Antibody mutations against a Roadblock/LAMTOR2 domain

The target is a Roadblock/LAMTOR2 domain-containing protein from a Planctomycetota bacterium, possibly a single domain of it. The site combines a valine-rich patch of strand and loop with neighbouring helices and scattered acidic residues. The binder is an antibody Fv.

Target sequence: MERILIDLNQVAGVKGSMVVTKEGVVVAEALGPDLETESVAAVSSHVIQVAERALESLGRSAFEQFTMTSAHGRMVFVNLDVGYLVVITKMEMRLEQVAIEVESAARKIRGMGKRI

Starting binder: VH: QVQLVQSGAEVKKPGSSVKVSCKASGGTFGSHFYGWVRQAPGQGLEWVGSVFPYFNAANYARKFQGRVTITADKSSNIAYMELTSLRFEDTAVYYCARATFLNKSGDPGKAHLVMDVWGQGTTVTVSS VL: QSALTQPPSASGSPGQSVTISCTGTYNDLGDGTGVSWYQQHAGKVPKLMIFEDSNRPSGVPDRFSGSKSGNTASLTVSGLQAEDEADYYCSSSGRLSSIIVFGGGTKLTVL

Here is the predicted structure of the unmutated complex.
Amino acid sequence: MERILIDLNQVAGVKGSMVVTKEGVVVAEALGPDLETESVAAVSSHVIQVAERALESLGRSAFEQFTMTSAHGRMVFVNLDVGYLVVITKMEMRLEQVAIEVESAARKIRGMGKRI
Amino acid sequence: QVQLVQSGAEVKKPGSSVKVSCKASGGTFGSHFYGWVRQAPGQGLEWVGSVFPYFNAANYARKFQGRVTITADKSSNIAYMELTSLRFEDTAVYYCARATFLNKSGDPGKAHLVMDVWGQGTTVTVSS
Amino acid sequence: QSALTQPPSASGSPGQSVTISCTGTYNDLGDGTGVSWYQQHAGKVPKLMIFEDSNRPSGVPDRFSGSKSGNTASLTVSGLQAEDEADYYCSSSGRLSSIIVFGGGTKLTVL
Repeated sequence: MERILIDLNQVAGVKGSMVVTKEGVVVAEALGPDLETESVAAVSSHVIQVAERALESLGRSAFEQFTMTSAHGRMVFVNLDVGYLVVITKMEMRLEQVAIEVESAARKIRGMGKRI
Repeated sequence: QVQLVQSGAEVKKPGSSVKVSCKASGGTFGSHFYGWVRQAPGQGLEWVGSVFPYFNAANYARKFQGRVTITADKSSNIAYMELTSLRFEDTAVYYCARATFLNKSGDPGKAHLVMDVWGQGTTVTVSS
Repeated sequence: QSALTQPPSASGSPGQSVTISCTGTYNDLGDGTGVSWYQQHAGKVPKLMIFEDSNRPSGVPDRFSGSKSGNTASLTVSGLQAEDEADYYCSSSGRLSSIIVFGGGTKLTVL
């Protein structure tokens, strides 16, 4: 898993990536020195749980993916079943490129969960 | 009820390797962390590392980085810890434990892993 | 060398209260962390006594209590009984980390 996150981080515009549980416990991370792991994990857990509750209140199932934009970049959240891929990008990275690269990484990670 | 059963005692020479197994039964294996804790004779508990079996993703205490490999086989519900380049100070009882998520406060930012179920321990003796 | 500092020993007479301290850095015991306490009788596996600073698992007597203030956690054993004689370890998972740290342990003797 760590290799997949490191490779994702080599894509221009990606600042860092991690896999967390819904509760915010870090499963794996490849964050640069500018990103504090515990802060990103805590924010991610909060956002994920609020998003799931919102969808549930509308009678929908868990989310598959969504993107949150801040003043300093974007956070992309991908549901991996028992965990979540979180990718942090610069604002300059095009949304189409973000979707392609994040989808590719998520597919590889999902493959690891099924190889056992 | 979750139970953890570990492999039997091992006697090893310095410079060799040991691989300890931990079989989980009676619960969901893939979505819990499984941790490894060691205890040298007359000493305290020391964290070695953990694995999240669904992704086979492992984390190691810095002291053991480069010498330990922790893996899981989701199909058999077995976690493994392999320690290489054994030294005399690696003589210890090695416990596996289910590291589960308990959070009474309900605040996601305060969630903490605790070891609620422990294996019986595996004695590893490093002797020449 | 333990990440968390505990006194190496503590003692009390039956019926008394004993408090065991656990100190560490802000990163290990500060805001956003959780402290657990484990009991280990001689020759036995550890048992979870306290989690999330002050909560007891089902089956743990209420004479065991925990607290945390600043970078210091405490385990108090009230109404001390002979069976409470054991080693006690504090533990922290860090802030949302899957890495756990332990204290050096405290041998509690019942006089």

H: and L: mark heavy- and light-chain residues, numbered sequentially along each chain; unprefixed residues belong to the target. At the start, H:Phe33, H:Phe52 and H:Phe55 cover a hydrophobic surface including Val25, Val27 and Val82, while CDR-L3 reaches Glu38. Each round is compared with the parent sequence, the best design so far. All structures and binding outcomes here are computational predictions, and none has been measured.

1. Q: What does L:p.Leu96Gly do in CDR-L3? A: It ranks lower. The leucine only grazes Val26 and Glu38, yet removing its side chain leaves no reliable model of the complex. Glycine may make the loop too flexible.

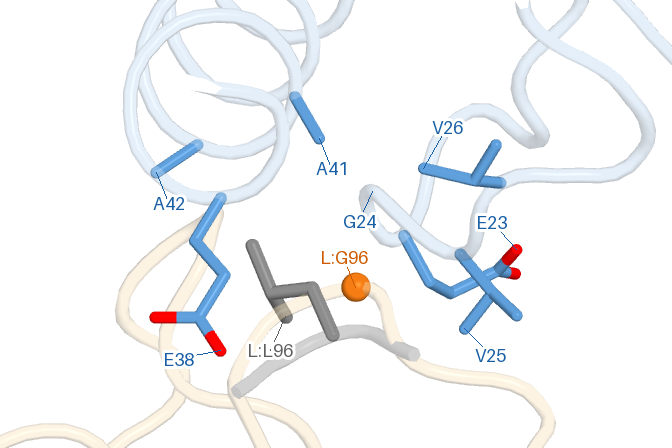
L:p.Leu96Gly near Val26 and Glu38, with the old side chain gray, the new residue orange and target residues blue. Each close-up shows one of several predicted models, with close polar atoms joined by dashes; the text counts only contacts that most of the models share.

2. Q: How does L:p.Ser98Phe fare in the same loop? A: The variant ranks far lower. The small serine just brushes Val26, and with phenylalanine the binder's placement becomes uncertain. There may be too little room for a ring.

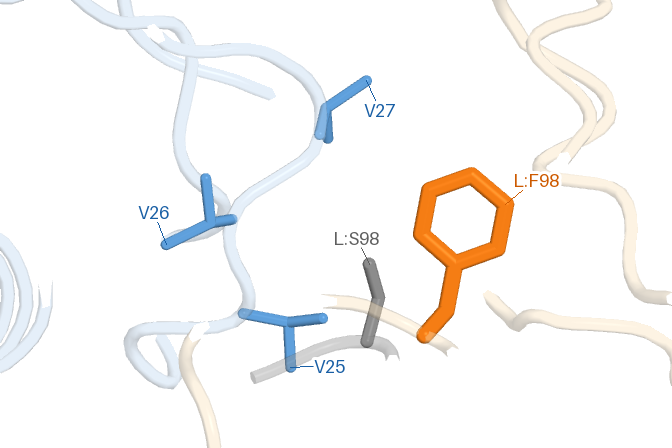
L:p.Ser98Phe beside Val25, Val26 and Val27.

3. Q: What follows from H:p.Ala57Glu in CDR-H2? A: A much lower rank, with no dependable pose. Alanine makes slight contact with Met1 and Val27. A negative charge plausibly sits badly against these nonpolar residues and the nearby Glu2.

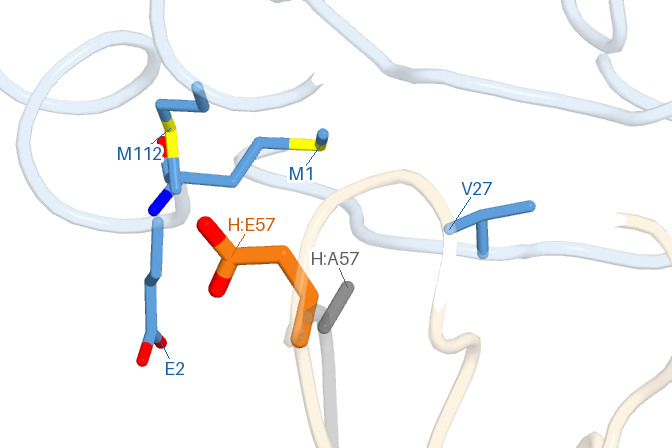
H:p.Ala57Glu laid onto the earlier pose, near Met1, Glu2 and Val27.

4. Q: What about H:p.Ala57Ile at that position? A: The rank is about the same, so the parent sequence stays. Isoleucine turns alanine's light touch on Met1 and Val27 into real packing, but H:Phe55 loses Val82. The gain and loss may cancel.

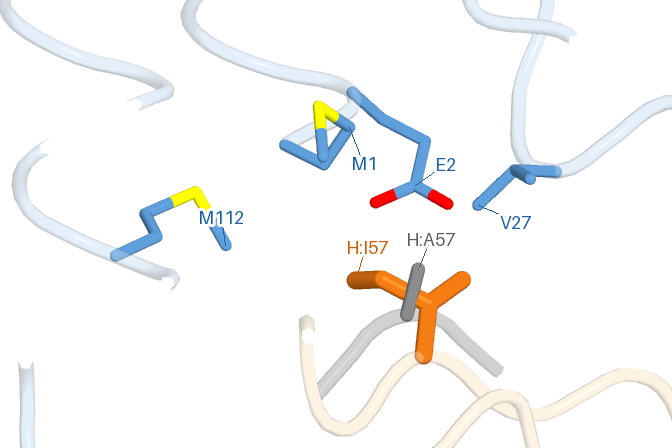
H:p.Ala57Ile near Met1 and Val27.

5. Q: How does H:p.Tyr54Ile affect CDR-H2? A: It ranks far lower. Tyrosine hydrogen-bonds to Asp81 and lies against Asp81, Val82 and Gly113. Isoleucine has neither the flat ring nor the hydroxyl, which may explain why no convincing pose emerges.

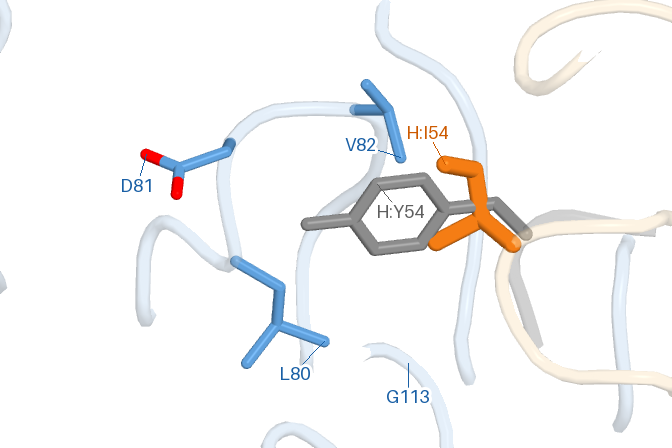
H:p.Tyr54Ile near Asp81, Val82 and Gly113.

6. Q: Where does H:p.Asn59Asp, also in CDR-H2, leave the design? A: Far below the parent sequence, and without a trustworthy pose. Asparagine hydrogen-bonds to the backbone of Val27. Aspartate has a similar shape but cannot donate that bond, and its charge is probably costly so close to the hydrophobic patch.

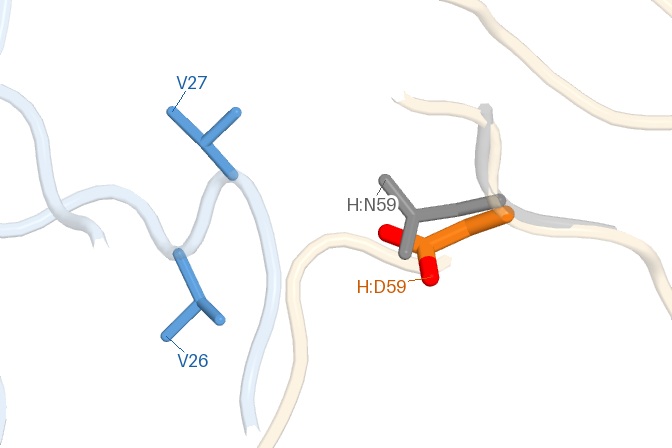
H:p.Asn59Asp laid onto the earlier pose, beside Val26 and Val27.

7. Q: What happens with L:p.Leu96Val? A: This ranks much lower, and the complex cannot be placed with confidence. Leucine's faint contacts with Val26 and Glu38 do not explain so large a drop. The shorter, beta-branched valine may favor a different loop shape.

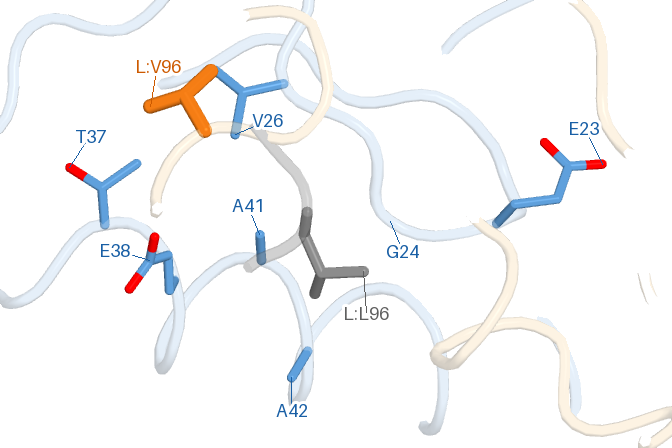
L:p.Leu96Val laid onto the earlier pose, near Val26 and Glu38.

8. Q: What comes of H:p.Ala57Gln/H:p.Gly109Ser/H:p.Ala111Thr, spanning CDR-H2 and CDR-H3? A: The trio ranks higher and becomes the parent sequence. Where alanine skimmed Met1 and Val27, H:Gln57 hydrogen-bonds to the Met1 backbone and packs against Val27 and Ala28. Position H:109 gives up a slight touch on Ala42, H:111 still just reaches Glu23, and H:Phe55 loses Val82. Glutamine offers glutamate's reach without its charge and makes the clearest new contacts, but the credit belongs to the set.

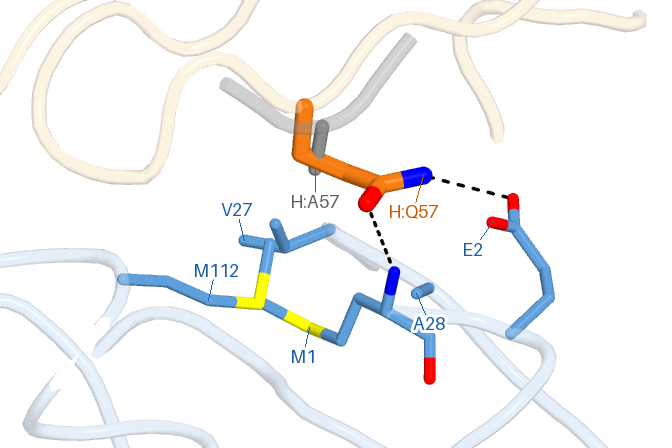
H:p.Ala57Gln near Met1, Val27 and Ala28.

9. Q: How does L:p.Leu96Gly behave in this new background? A: It ranks far lower. Leucine now rests against Val26 and Thr37, whereas glycine makes only a backbone-to-backbone hydrogen bond with Val26. H:Thr111 gains packing on Glu23, but L:Arg95 loses its backbone partners Glu23 and Gly24 and its packing on Gly24. Leucine thus seems to help position its neighbour.

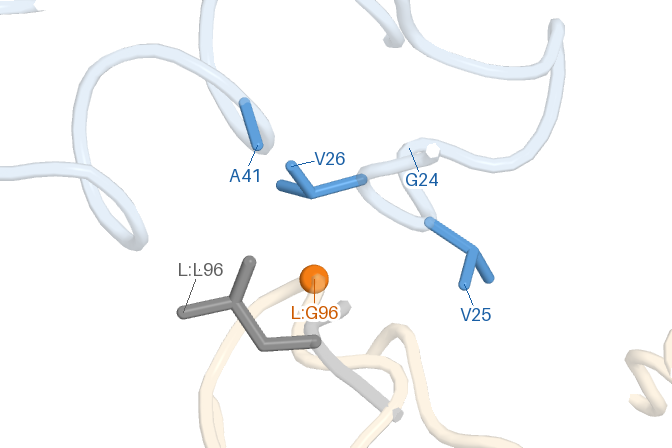
L:p.Leu96Gly near Gly24, Val25 and Val26, with the old binder laid onto the new pose.

10. Q: What is the effect of L:p.Gly94Arg in CDR-L3? A: The design ranks higher, and the mutation is carried forward. Glycine hardly reaches Glu38, while the long, positive arginine forms a salt bridge with it. Elsewhere, H:Asp107 gains a hydrogen bond to His46, H:Pro108 packs against Ser45, and H:Phe55 trades Gly113 for Val82. H:Leu113 leaves Val25, and H:Asn59 loses its bond to Val27, so that bond appears dispensable. Charge pairing probably helps, along with the wider rearrangement.

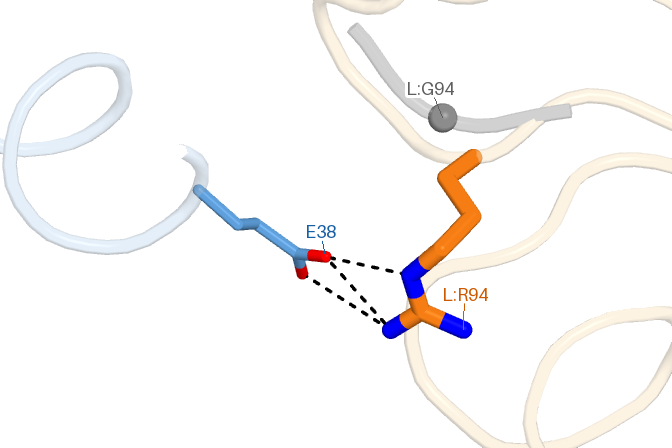
L:p.Gly94Arg beside Glu38.

11. Q: How does H:p.Phe101Tyr/H:p.Ser109Tyr/L:p.Arg95Glu, across both CDR3 loops, compare? A: It ranks far lower. L:Arg95 packs against Glu38 and forms a salt bridge with it; glutamate puts like charges together instead. H:Tyr101 contacts Glu23 in place of Val25. H:Tyr109 bonds to and packs on His46 but lacks serine's contacts with Ala42 and Ser45, while H:Asp107 and H:Pro108 lose contacts with that helix. Repulsion is a likely contributor, though it is not tested alone.

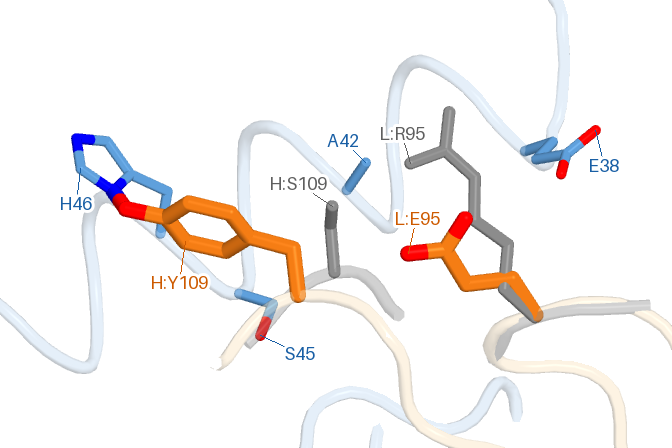
H:p.Ser109Tyr and L:p.Arg95Glu near Glu38, Ala42, Ser45 and His46.

12. Q: What results from H:p.Tyr54His/L:p.Leu96Tyr/L:p.Ser97Arg? A: The combination ranks lower. H:His54 keeps Val82, exchanges Gly113 for Asp81 and bonds to the Leu80 backbone. L:Tyr96 retains most of leucine's contacts and adds Glu38, but gives up Val25 and Ser45. L:Arg97, replacing a serine that grazes Val25, forms a salt bridge with Glu29 and packs against Thr37. Among other shifts, H:Phe55 leaves Val82, H:Asp107 leaves His46 and H:Pro108 leaves Ser45. The new polar contacts apparently fail to offset the losses, and no single mutation can be blamed.

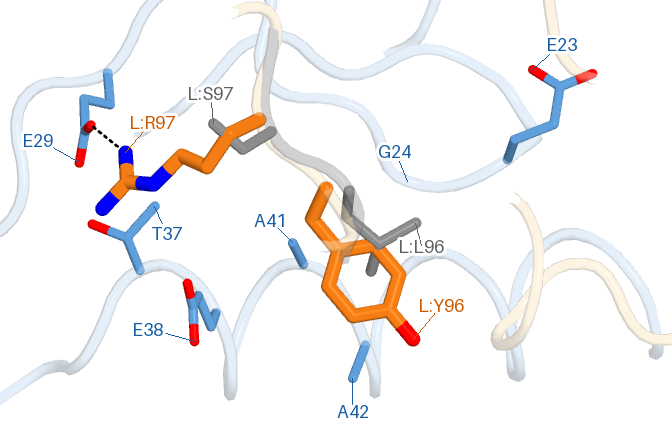
L:p.Leu96Tyr and L:p.Ser97Arg near Gly24, Glu29, Thr37 and Glu38.

13. Q: What does H:p.Phe101Pro do in CDR-H3? A: It ranks higher and joins the parent sequence. Phenylalanine packs against Val25; proline meets Glu23 instead, and H:Leu113 returns to Val25. Tyrosine also reaches Glu23 in round 11, so that contact may matter less than proline stiffening the loop and making room for the leucine.

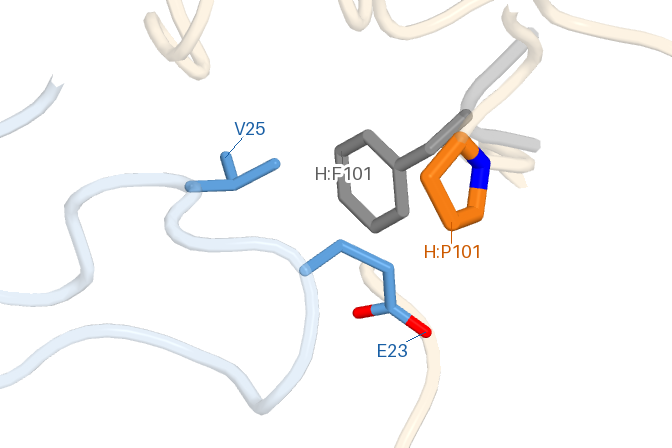
H:p.Phe101Pro near Glu23 and Val25.

14. Q: Where does H:p.Phe55Tyr/H:p.Pro108Val/L:p.Leu96Arg rank? A: Lower than the parent sequence. H:Tyr55 loses Leu80 but adds Met112, Gly113 and a bond to the Val82 backbone. Proline sits snugly against Ser45, His46 and Gln49, whereas H:Val108 only skims Glu23, Ser45 and Gln49. L:Arg96 keeps leucine's contacts except Val25. H:Ser31 also loses Val82, H:Asp107 loses His46 and H:Ser109 loses Ala42. A looser hold on the helix may explain the drop, but the mutations cannot be separated.

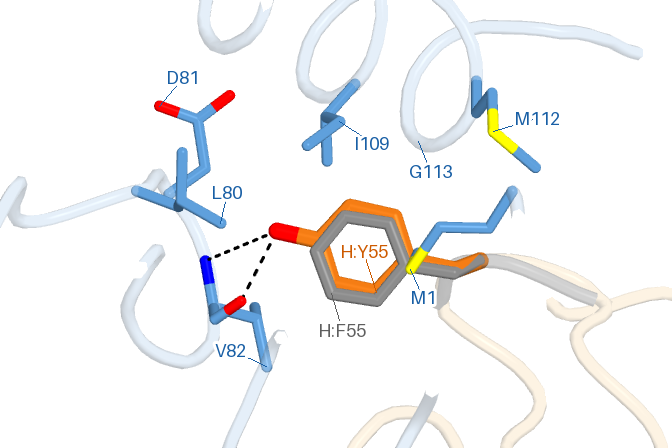
H:p.Phe55Tyr among Met1, Leu80, Val82, Ile109, Met112 and Gly113.

15. Q: How does L:p.Gly32Ser fare in CDR-L1? A: It ranks about level, and the parent sequence stands. Serine turns a glancing contact with Glu38 into a hydrogen bond. With L:Arg94 and L:Arg95 already there, another partner may add little.

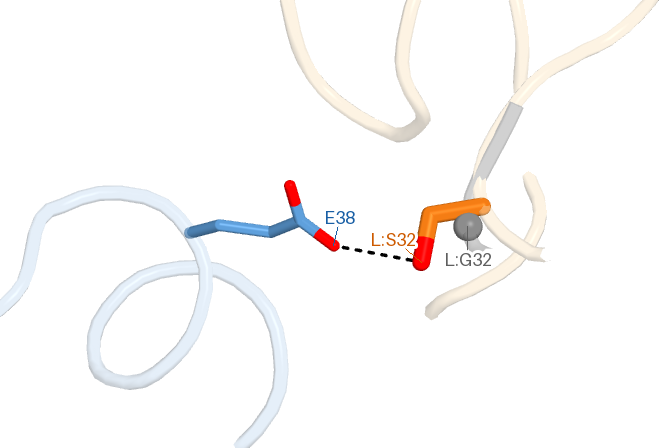
L:p.Gly32Ser beside Glu38.

The best design is that of round 13, carrying H:p.Ala57Gln/H:p.Phe101Pro/H:p.Gly109Ser/H:p.Ala111Thr/L:p.Gly94Arg. It ranks far higher than the start, and its interface is predicted with confidence.

Final binder: VH: QVQLVQSGAEVKKPGSSVKVSCKASGGTFGSHFYGWVRQAPGQGLEWVGSVFPYFNQANYARKFQGRVTITADKSSNIAYMELTSLRFEDTAVYYCARATPLNKSGDPSKTHLVMDVWGQGTTVTVSS VL: QSALTQPPSASGSPGQSVTISCTGTYNDLGDGTGVSWYQQHAGKVPKLMIFEDSNRPSGVPDRFSGSKSGNTASLTVSGLQAEDEADYYCSSSRRLSSIIVFGGGTKLTVL

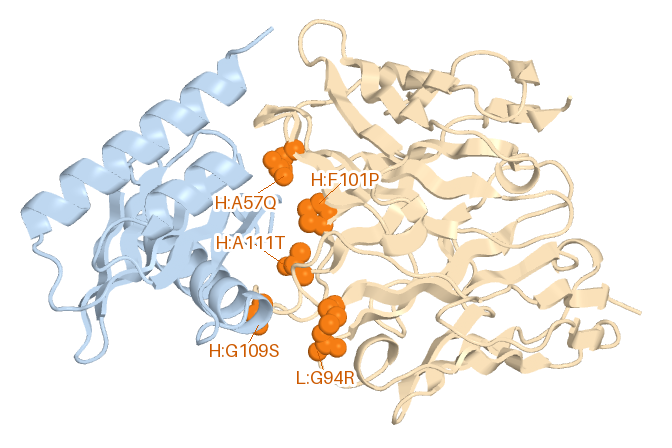
The final complex, with the target pale blue, the binder pale orange and side chains that differ from the start as orange spheres.

What does this target want? The predictions favor aromatic cover for its hydrophobic patch: H:Phe33 and H:Phe52 over Thr21 and Val27, and H:Phe55 against Met1, Leu80, Val82 and Ile109. At the edge, they favor tyrosine at H:54, bonded to Asp81, and an uncharged residue at H:57, where the final design has glutamine.

Around Glu38 they favor positive charge, supplied by L:Arg94 and L:Arg95. Leucine suits L:96, packing against Gly24, Val25, Ala41 and Ala42 while its backbone pairs with Val26. In CDR-H3, the favored arrangement has proline at H:101, H:Leu113 on Val25, and H:Asp107, H:Pro108 and H:Ser109 along the helix from Ala42 to Gln49.

The predictions disfavor acidic residues at H:57 and H:59, and probably at L:95, along with isoleucine at H:54, glycine or valine at L:96 and phenylalanine at L:98. Added contacts do not reliably raise the rank, especially when existing ones are lost in exchange.